# Nanobody designs against the putative Nudix hydrolase NudL

The target is the putative Nudix hydrolase NudL from Ectothiorhodospiraceae.

Target sequence: MTVPVQSCWVRERFAAARMPVRAAIPEDAPLHPAAVLVPLVERPEGLHLILTRRTPHLRAHAGQISFPGGRIEPHDPSSLAAALREAEEEIGLSQTSVELLGSLPEYPTGTGFRIQPWVGLVDPQAHLVPDPVEVDEIFEVPLQYVLDVTNHRPHPVSHGGRRYRLCAIPYRDYYIWGATAAILRDLYRLLADCPEAPETP

Starting nanobody, numbered sequentially along the chain: EVQLVESGGGLVQPGGSLRLSCVGSGRISIGYRFGWYRQAPGQEPEFLARIRGNGVTTYADSVKGRFTISRDLAKSTVYLQMDYLKPEDTAVYYCNAREPGPSPGAWGQGTQVTVSS

Backbone model:
Amino acid sequence: MTVPVQSCWVRERFAAARMPVRAAIPEDAPLHPAAVLVPLVERPEGLHLILTRRTPHLRAHAGQISFPGGRIEPHDPSSLAAALREAEEEIGLSQTSVELLGSLPEYPTGTGFRIQPWVGLVDPQAHLVPDPVEVDEIFEVPLQYVLDVTNHRPHPVSHGGRRYRLCAIPYRDYYIWGATAAILRDLYRLLADCPEAPETP
Amino acid sequence: EVQLVESGGGLVQPGGSLRLSCVGSGRISIGYRFGWYRQAPGQEPEFLARIRGNGVTTYADSVKGRFTISRDLAKSTVYLQMDYLKPEDTAVYYCNAREPGPSPGAWGQGTQVTVSS
Repeated sequence: MTVPVQSCWVRERFAAARMPVRAAIPEDAPLHPAAVLVPLVERPEGLHLILTRRTPHLRAHAGQISFPGGRIEPHDPSSLAAALREAEEEIGLSQTSVELLGSLPEYPTGTGFRIQPWVGLVDPQAHLVPDPVEVDEIFEVPLQYVLDVTNHRPHPVSHGGRRYRLCAIPYRDYYIWGATAAILRDLYRLLADCPEAPETP
Repeated sequence: EVQLVESGGGLVQPGGSLRLSCVGSGRISIGYRFGWYRQAPGQEPEFLARIRGNGVTTYADSVKGRFTISRDLAKSTVYLQMDYLKPEDTAVYYCNAREPGPSPGAWGQGTQVTVSS
């Protein structure tokens, strides 16, 4: 098994990390529990994030960029189990192909959910098969792109008469925003706030 | 905007069978996942079965081999065939529909199933 320097770096960051402070957004109470997997995969050029595009036929959030995930069901034994089940169902990712690194703070959505993100390293040899009814596309974003704060754009949101500045991350023809961008912002804060600086040029 | 109506509940003797129906109305896409749940008084809802748009089914261990979920897309109807019913199956049975992800769903009003000798 080969573990490139960038995988070792991320493992060290999660081992040393403090929980990042999440930007406040308004939330409806009560919130329904949901979970997502934030999948990282090692490529020759470095770590990449695996993301999905929702099919255009879905009523909610059609065509939006998201992590694999969904509502936590009563029979799920944990939020981690829910995230892994959804990843297997949506993109064919076997749970045995995922090494858990840790979690990020729960994200409350404006649509009545609280999302528990779980970060995992995916076996580079894992075979991903999208469920074409639910997932239009599986694609990757270099982690380095997300860790470069100059790629983060403000995305103003108004709720309850107050203005909030959320994050968007445009990447090629993809526009990552909403909960997905907020969770990626938390990932950036966790990794960039580590006491050890990355050893990169 | 998606509405669900369950039917087919009733009183049945142990060992008997019932077939529940859940008829959906409103804008229902192929991407909806349909499920059956049940709830006895004072208990949390129990997941029983789910069918996805691609036809894949999932069953709770407590009902696997006895219950069968199916759907008729043309009629926007989901069925739960319940065989070899036991007194422990007594509950209100609910149909649920939702899209993947953290998405809103719809619940039916429920249909009572009572298994009693």

All structures and outcomes here are predictions from a structural model, and none has been verified by measurement.

## Design 1: E99G + P102F

Against the starting nanobody, E99G + P102F is predicted to bind far worse. In the binder's CDR3, Glu99 rests against target Leu58 and Arg59 and hydrogen-bonds to the backbone of Arg59 and Ala60, while Pro102 meets target Phe113. Glycine removes that glutamate's side chain and may loosen the loop. The variant has no reliable placement, and neither substitution can be blamed from this design alone.

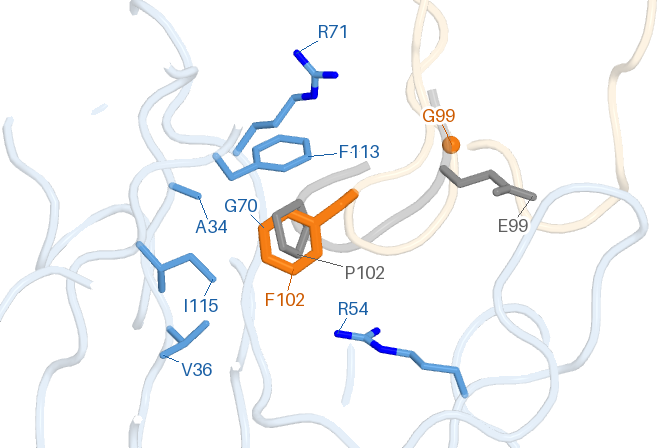
E99G and P102F near target Val36, Arg54 and Phe113, with old side chains gray, new ones orange and target residues blue. These views use one predicted model apiece and draw its polar contacts as dashes; the text follows the consensus of the predictions, so the two can differ.

## Design 2: G31Y + P100E

Given G31Y + P100E, the variant is expected to fall far short of the current lead, still the starting nanobody. Binder Gly31 in CDR1 grazes target Leu58 and Val133. Binder Pro100 lies against target Leu58 and Glu134, its backbone hydrogen-bonded to Arg54. No dependable pose emerges. Tyrosine may be too bulky, or the new glutamate may be repelled by Glu134.

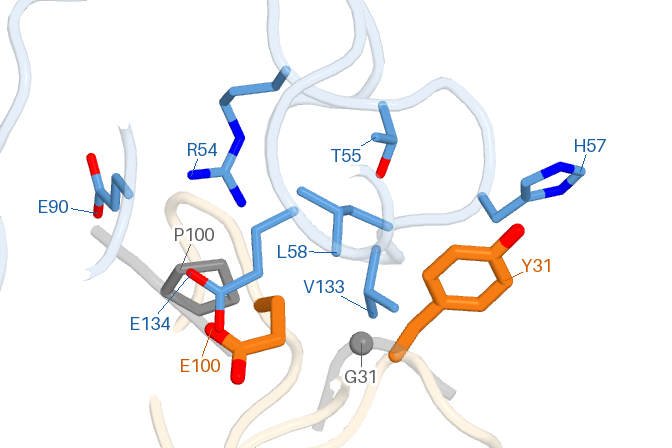
G31Y and P100E, laid onto the earlier pose, near target Leu58, Val133 and Glu134.

## Design 3: E99F

When it comes to E99F, predicted binding gets much worse. The model cannot place the variant with confidence. A phenyl ring cannot accept glutamate's hydrogen bonds from the backbone of target Arg59 and Ala60. Glycine cannot either, which suggests a shared cause with design 1.

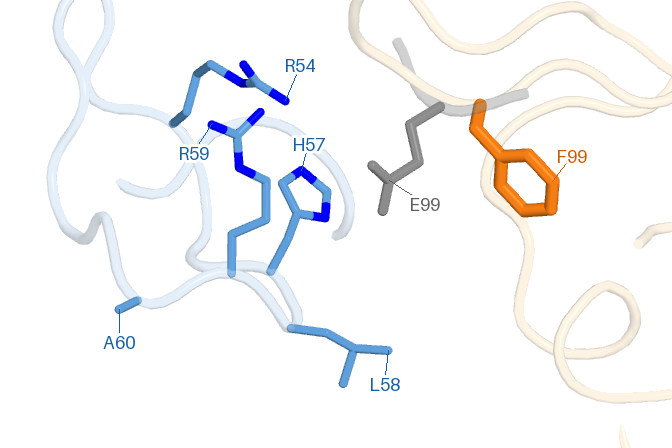
E99F beside target Leu58, Arg59 and Ala60.

## Design 4: P102F

The predicted affinity for P102F is improved. Proline reaches only target Phe113, whereas phenylalanine also settles against Ala34, Val36, Gly70 and Ile115, apparently filling a hydrophobic pocket. Binder Gly101 gains a backbone-to-backbone hydrogen bond with target Arg71. This becomes the current lead, and it points to E99G as the liability in design 1.

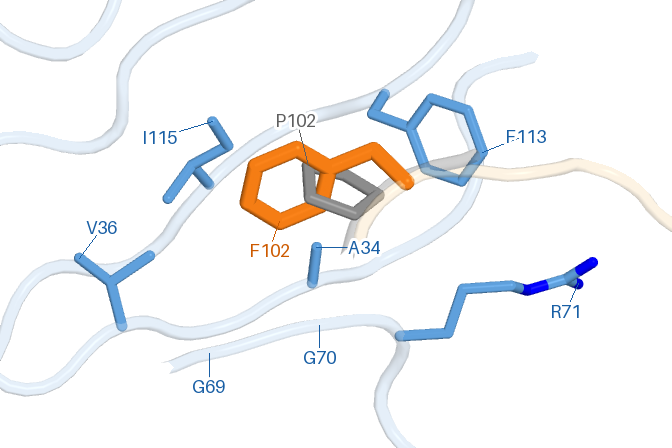
P102F among target Ala34, Val36, Gly70, Phe113 and Ile115.

## Design 5: R98H + G101L

Following R98H + G101L, modelled binding is reduced. In CDR3, His98 still touches target Arg71 but lacks arginine's salt bridge to Glu73. Leu101 reaches target Val36, Gly69, Gly70 and Ile115 in place of glycine's backbone bond to Arg71. The pose shifts, and binder Glu99 loses its backbone partners. Leucine may be competing with binder Phe102 for the pocket, though the lost salt bridge could matter as much.

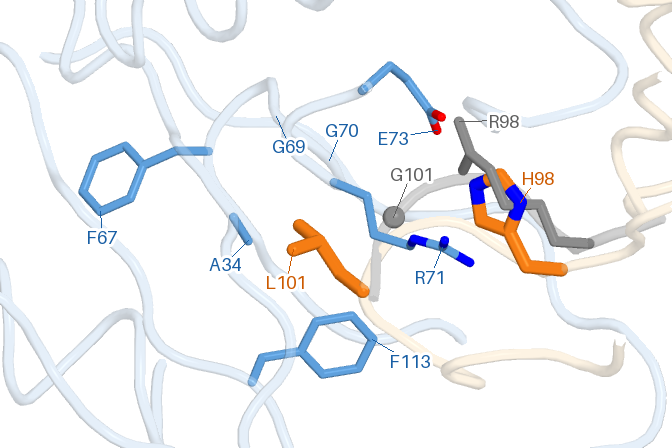
R98H and G101L near target Gly69, Gly70, Arg71 and Glu73.

## Design 6: R98S + P100Q + S103Q

Consider R98S + P100Q + S103Q, which is predicted to weaken binding greatly. No trustworthy pose is found. Ser98 cannot form arginine's salt bridge to target Glu73, and Gln100 gives up proline's rigidity. Binder Ser103 bonds to target Arg71 through its backbone, which glutamine could in principle still do. The individual effects cannot be separated.

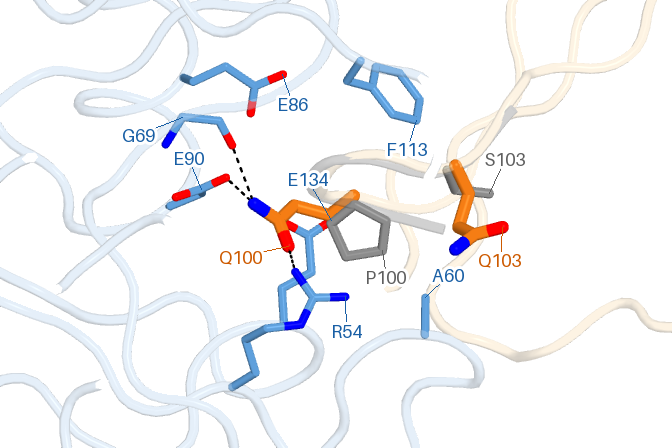
P100Q and S103Q near target Arg54, Ala60, Phe113 and Glu134.

## Design 7: R98P + P100G

Against the current lead, R98P + P100G is computed to bind far worse. Its position on the target is unresolved. Pro98 removes the charge facing target Glu73 and constrains the backbone, while Gly100 removes the ring lying against target Leu58 and Glu134. Both changes could distort CDR3.

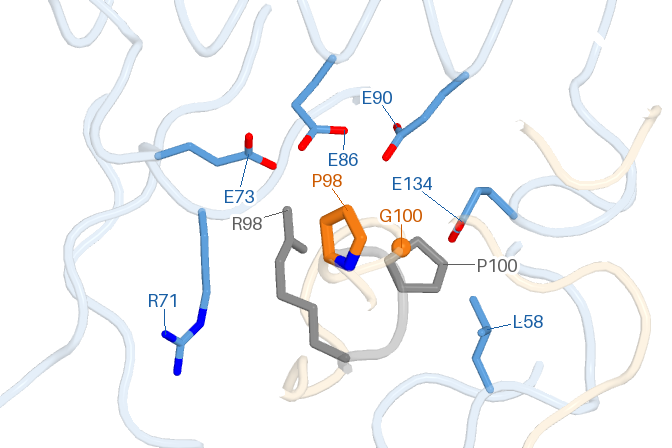
R98P and P100G near target Leu58, Arg71, Glu73 and Glu134.

## Design 8: S29N + G105E

Given S29N + G105E, the variant is expected to surpass the current lead. In CDR1, Asn29 makes fuller contact with target His57 than serine does, and binder Ile30 now meets His57 too. In CDR3, Glu105 lies along target Arg71 and forms a salt bridge where glycine hardly reaches. Binder Arg27 also no longer sits close to the like-charged target Arg59. Either substitution may contribute, and both carry forward.

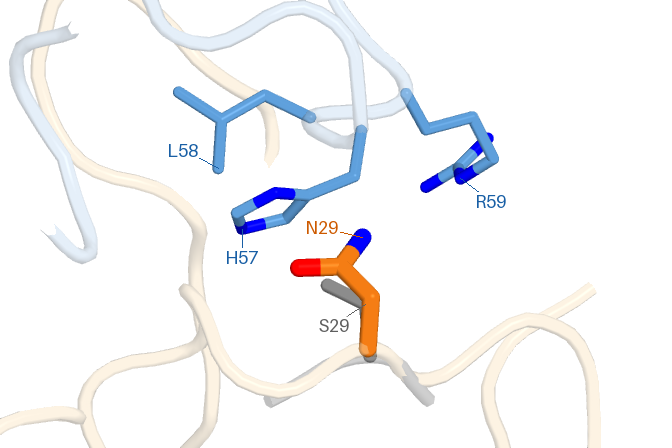
S29N beside target His57, Leu58 and Arg59.

## Design 9: R52N

With R52N, predicted binding gets much worse. In CDR2, Arg52 forms a salt bridge with target Asp131, leans on Glu89 and hydrogen-bonds to its backbone. The shorter, neutral asparagine only brushes target Glu89 and Glu134. The likely cost is lost reach and charge at an acidic patch, with nothing to replace them.

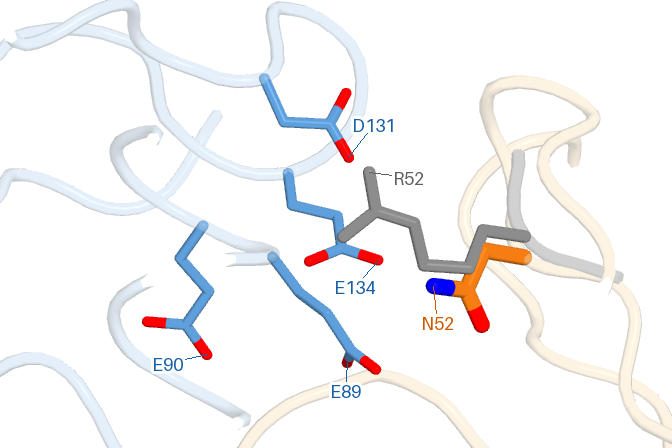
R52N near target Glu89, Asp131 and Glu134.

## Design 10: R52N + T58Y

The predicted affinity for R52N + T58Y is about the same as the current lead's. Binder Thr58 in CDR2 has no steady contact, but tyrosine reaches target Glu89, and Asn52 now hydrogen-bonds to that residue. Comparison with design 9 isolates T58Y as making up for the missing arginine, probably through these contacts. Design 8 remains the current lead.

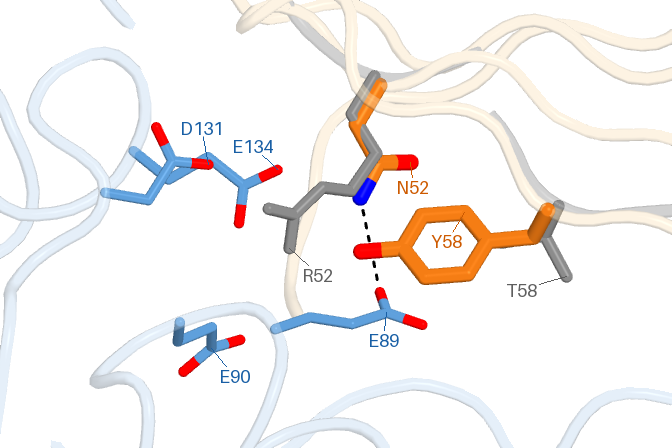
R52N and T58Y near target Glu89, Glu90 and Asp131.

## Design 11: G31A + R52N + V56K

Following G31A + R52N + V56K, modelled binding is enhanced. Binder Ala31, like glycine, only skims target His57, Leu58, Val133 and Glu134. Asn52 again loses arginine's bonds, and Lys56 in CDR2 makes slight contact with target Glu89 where valine has no steady partner. The contacts do not explain the gain. Lysine may restore positive charge near the acidic patch, or alanine may steady CDR1. All three substitutions carry forward.

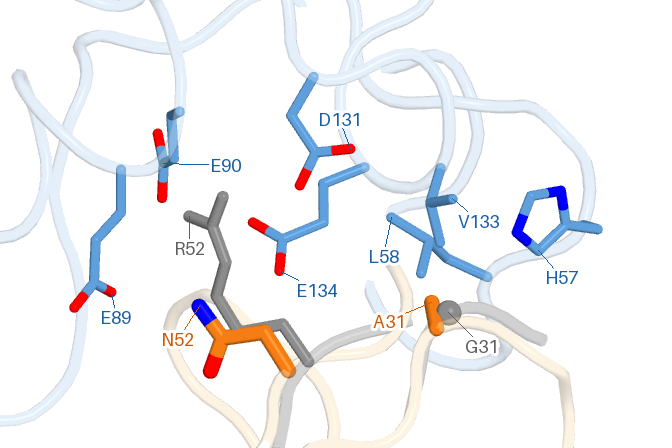
G31A and R52N near target Leu58, Glu89, Asp131 and Val133.

## Design 12: I30R + T58Y

Consider I30R + T58Y, which is predicted to improve binding. Binder Arg30 gives up isoleucine's packing against target His57 and Val133, keeping only a glancing contact with Val133. Tyr58 again lies against target Glu89. Binder Phe102 adds contact with target Gly69 and a backbone hydrogen bond to His61, while Pro100 loses its bond to Arg54. Design 10 makes tyrosine the likelier contributor, but it is not isolated here. This becomes the current lead.

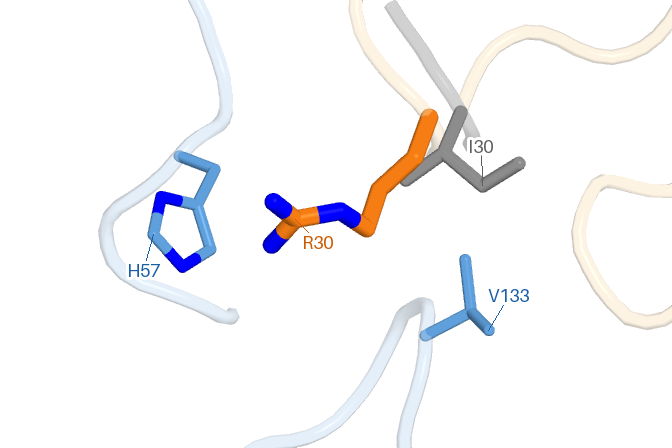
I30R beside target His57 and Val133.

## Design 13: Y32F + R50Q + P104F

Against the current lead, Y32F + R50Q + P104F is predicted to bind far worse. Phe32 in CDR1 makes closer contact with target Arg59, while Phe104 in CDR3 loses proline's light touch on Arg71. In CDR2, Gln50 trades salt bridges with target Glu73 and Glu89 for hydrogen bonds to Glu73 and His75. Binder Arg33 gains target Glu73 but loses Glu90, and binder Asn54 loses its packing against Asp131. Removing a positive charge from this acidic surface is a plausible cause, though unconfirmed.

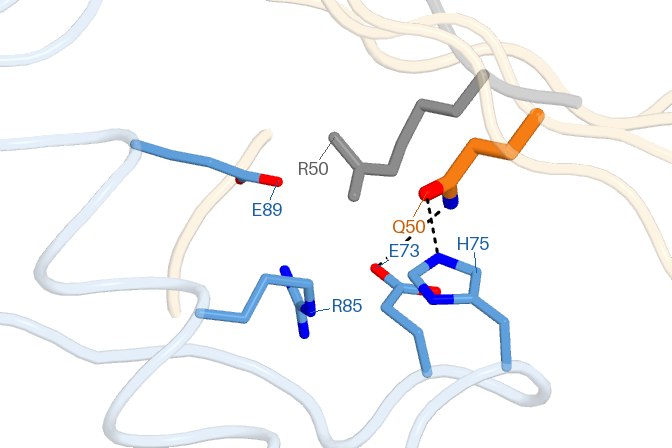
R50Q near target Glu73, His75, Arg85 and Glu89.

## Design 14: G53Y

Given G53Y, the variant is expected to fall far short of the current lead. Binder Gly53 in CDR2 just grazes target Val133, and the tyrosine variant finds no convincing pose. There may be no room for a ring, or the turn may need glycine's backbone freedom.

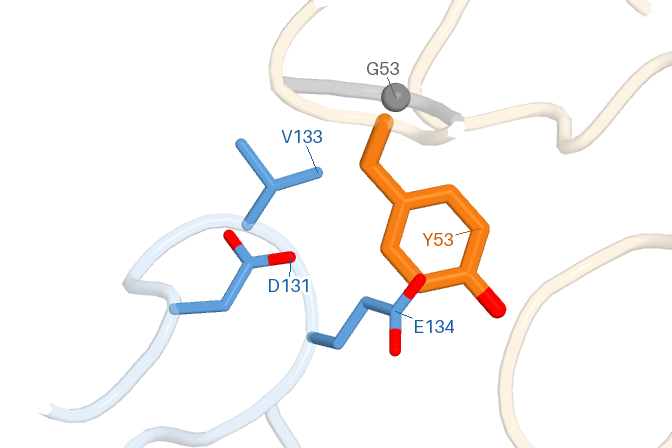
G53Y, laid onto the earlier pose, near target Asp131, Val133 and Glu134.

## Design 15: R33A + Y58A + F102Y

When it comes to R33A + Y58A + F102Y, predicted binding gets much worse. The model offers no reliable placement. In CDR1, Ala33 cannot replace arginine's salt bridges to target Glu86, Glu89, Glu90 and Glu134. Ala58 removes the ring against Glu89, and Tyr102 would bring a hydroxyl into the hydrophobic pocket. Any of these could be costly.

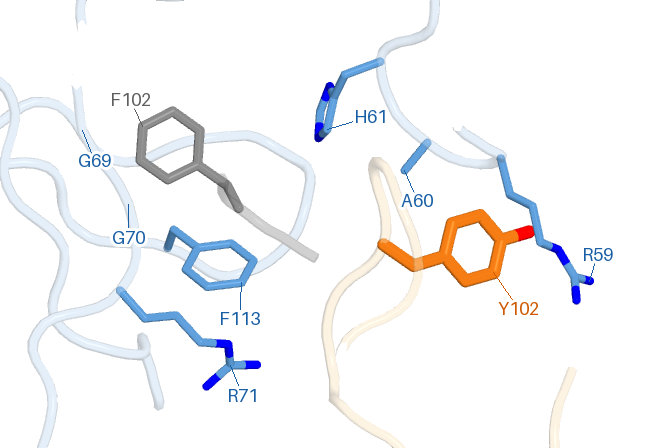
F102Y, laid onto the earlier pose, near target His61, Gly69, Gly70 and Phe113.

## Design 16: N29S + Y58D + F102P

The predicted affinity for N29S + Y58D + F102P is severely compromised. Binder Ser29 loses asparagine's hydrogen bond to the backbone of target His57. Asp58 loses the contact with target Glu89, which probably repels it. Pro102 keeps target Phe113 and the His61 backbone bond but leaves the rest of the pocket, and binder Gly101 loses its bond to Arg71. This mirrors design 4, although the other substitutions may add to the loss.

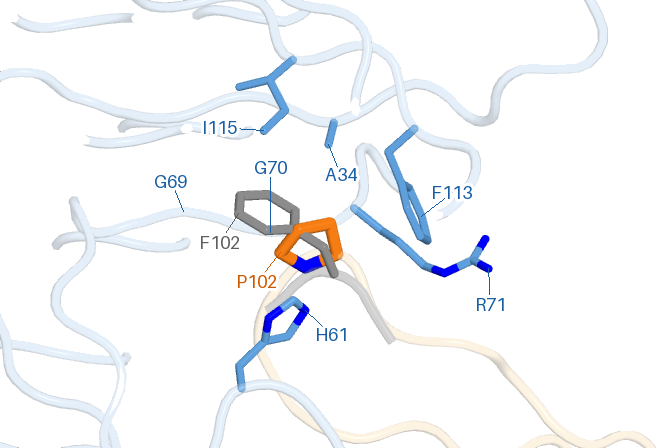
F102P among target Ala34, His61, Gly70, Phe113 and Ile115.

## What the target wants from a binder

Design 12 is the best overall, with a confidently modelled interface and far better predicted binding than the start. It carries S29N + I30R + G31A + R52N + V56K + T58Y + P102F + G105E.

Final sequence: EVQLVESGGGLVQPGGSLRLSCVGSGRINRAYRFGWYRQAPGQEPEFLARINGNGKTYYADSVKGRFTISRDLAKSTVYLQMDYLKPEDTAVYYCNAREPGFSPEAWGQGTQVTVSS

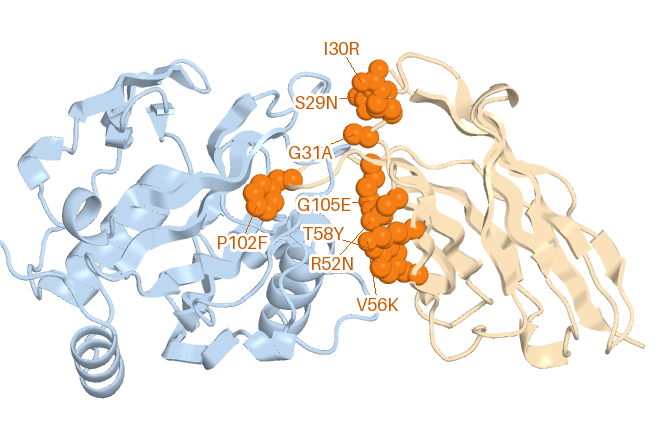
The final complex, with the target pale blue, the binder pale orange and side chains that differ from the start as orange spheres.

The predictions favor phenylalanine at binder position 102, in the pocket lined by target Ala34, Val36, Phe113 and Ile115, and glutamate at 99 to bond with the backbone of target Arg59 and Ala60. Single substitutions support both choices. Combined substitutions suggest keeping binder Pro100 and Gly101 between them, with Glu105 facing target Arg71 and Asn29 facing His57.

At the target's acidic surface, the predictions favor positive charge: binder Arg33 among Glu86, Glu89, Glu90 and Glu134, and binder Arg50 and Arg98 at Glu73. These arginines are only ever replaced alongside other changes, so their individual weights are uncertain. Binder Arg52 can give way to asparagine when accompanied by Tyr58, which lies against target Glu89, or by Ala31 and Lys56 together.

The predictions argue against removing these positive charges without compensation, and against a bulky ring at binder position 53. Less certainly, they also disfavor large side chains at binder positions 31 and 101 and acidic ones at 58 and 100.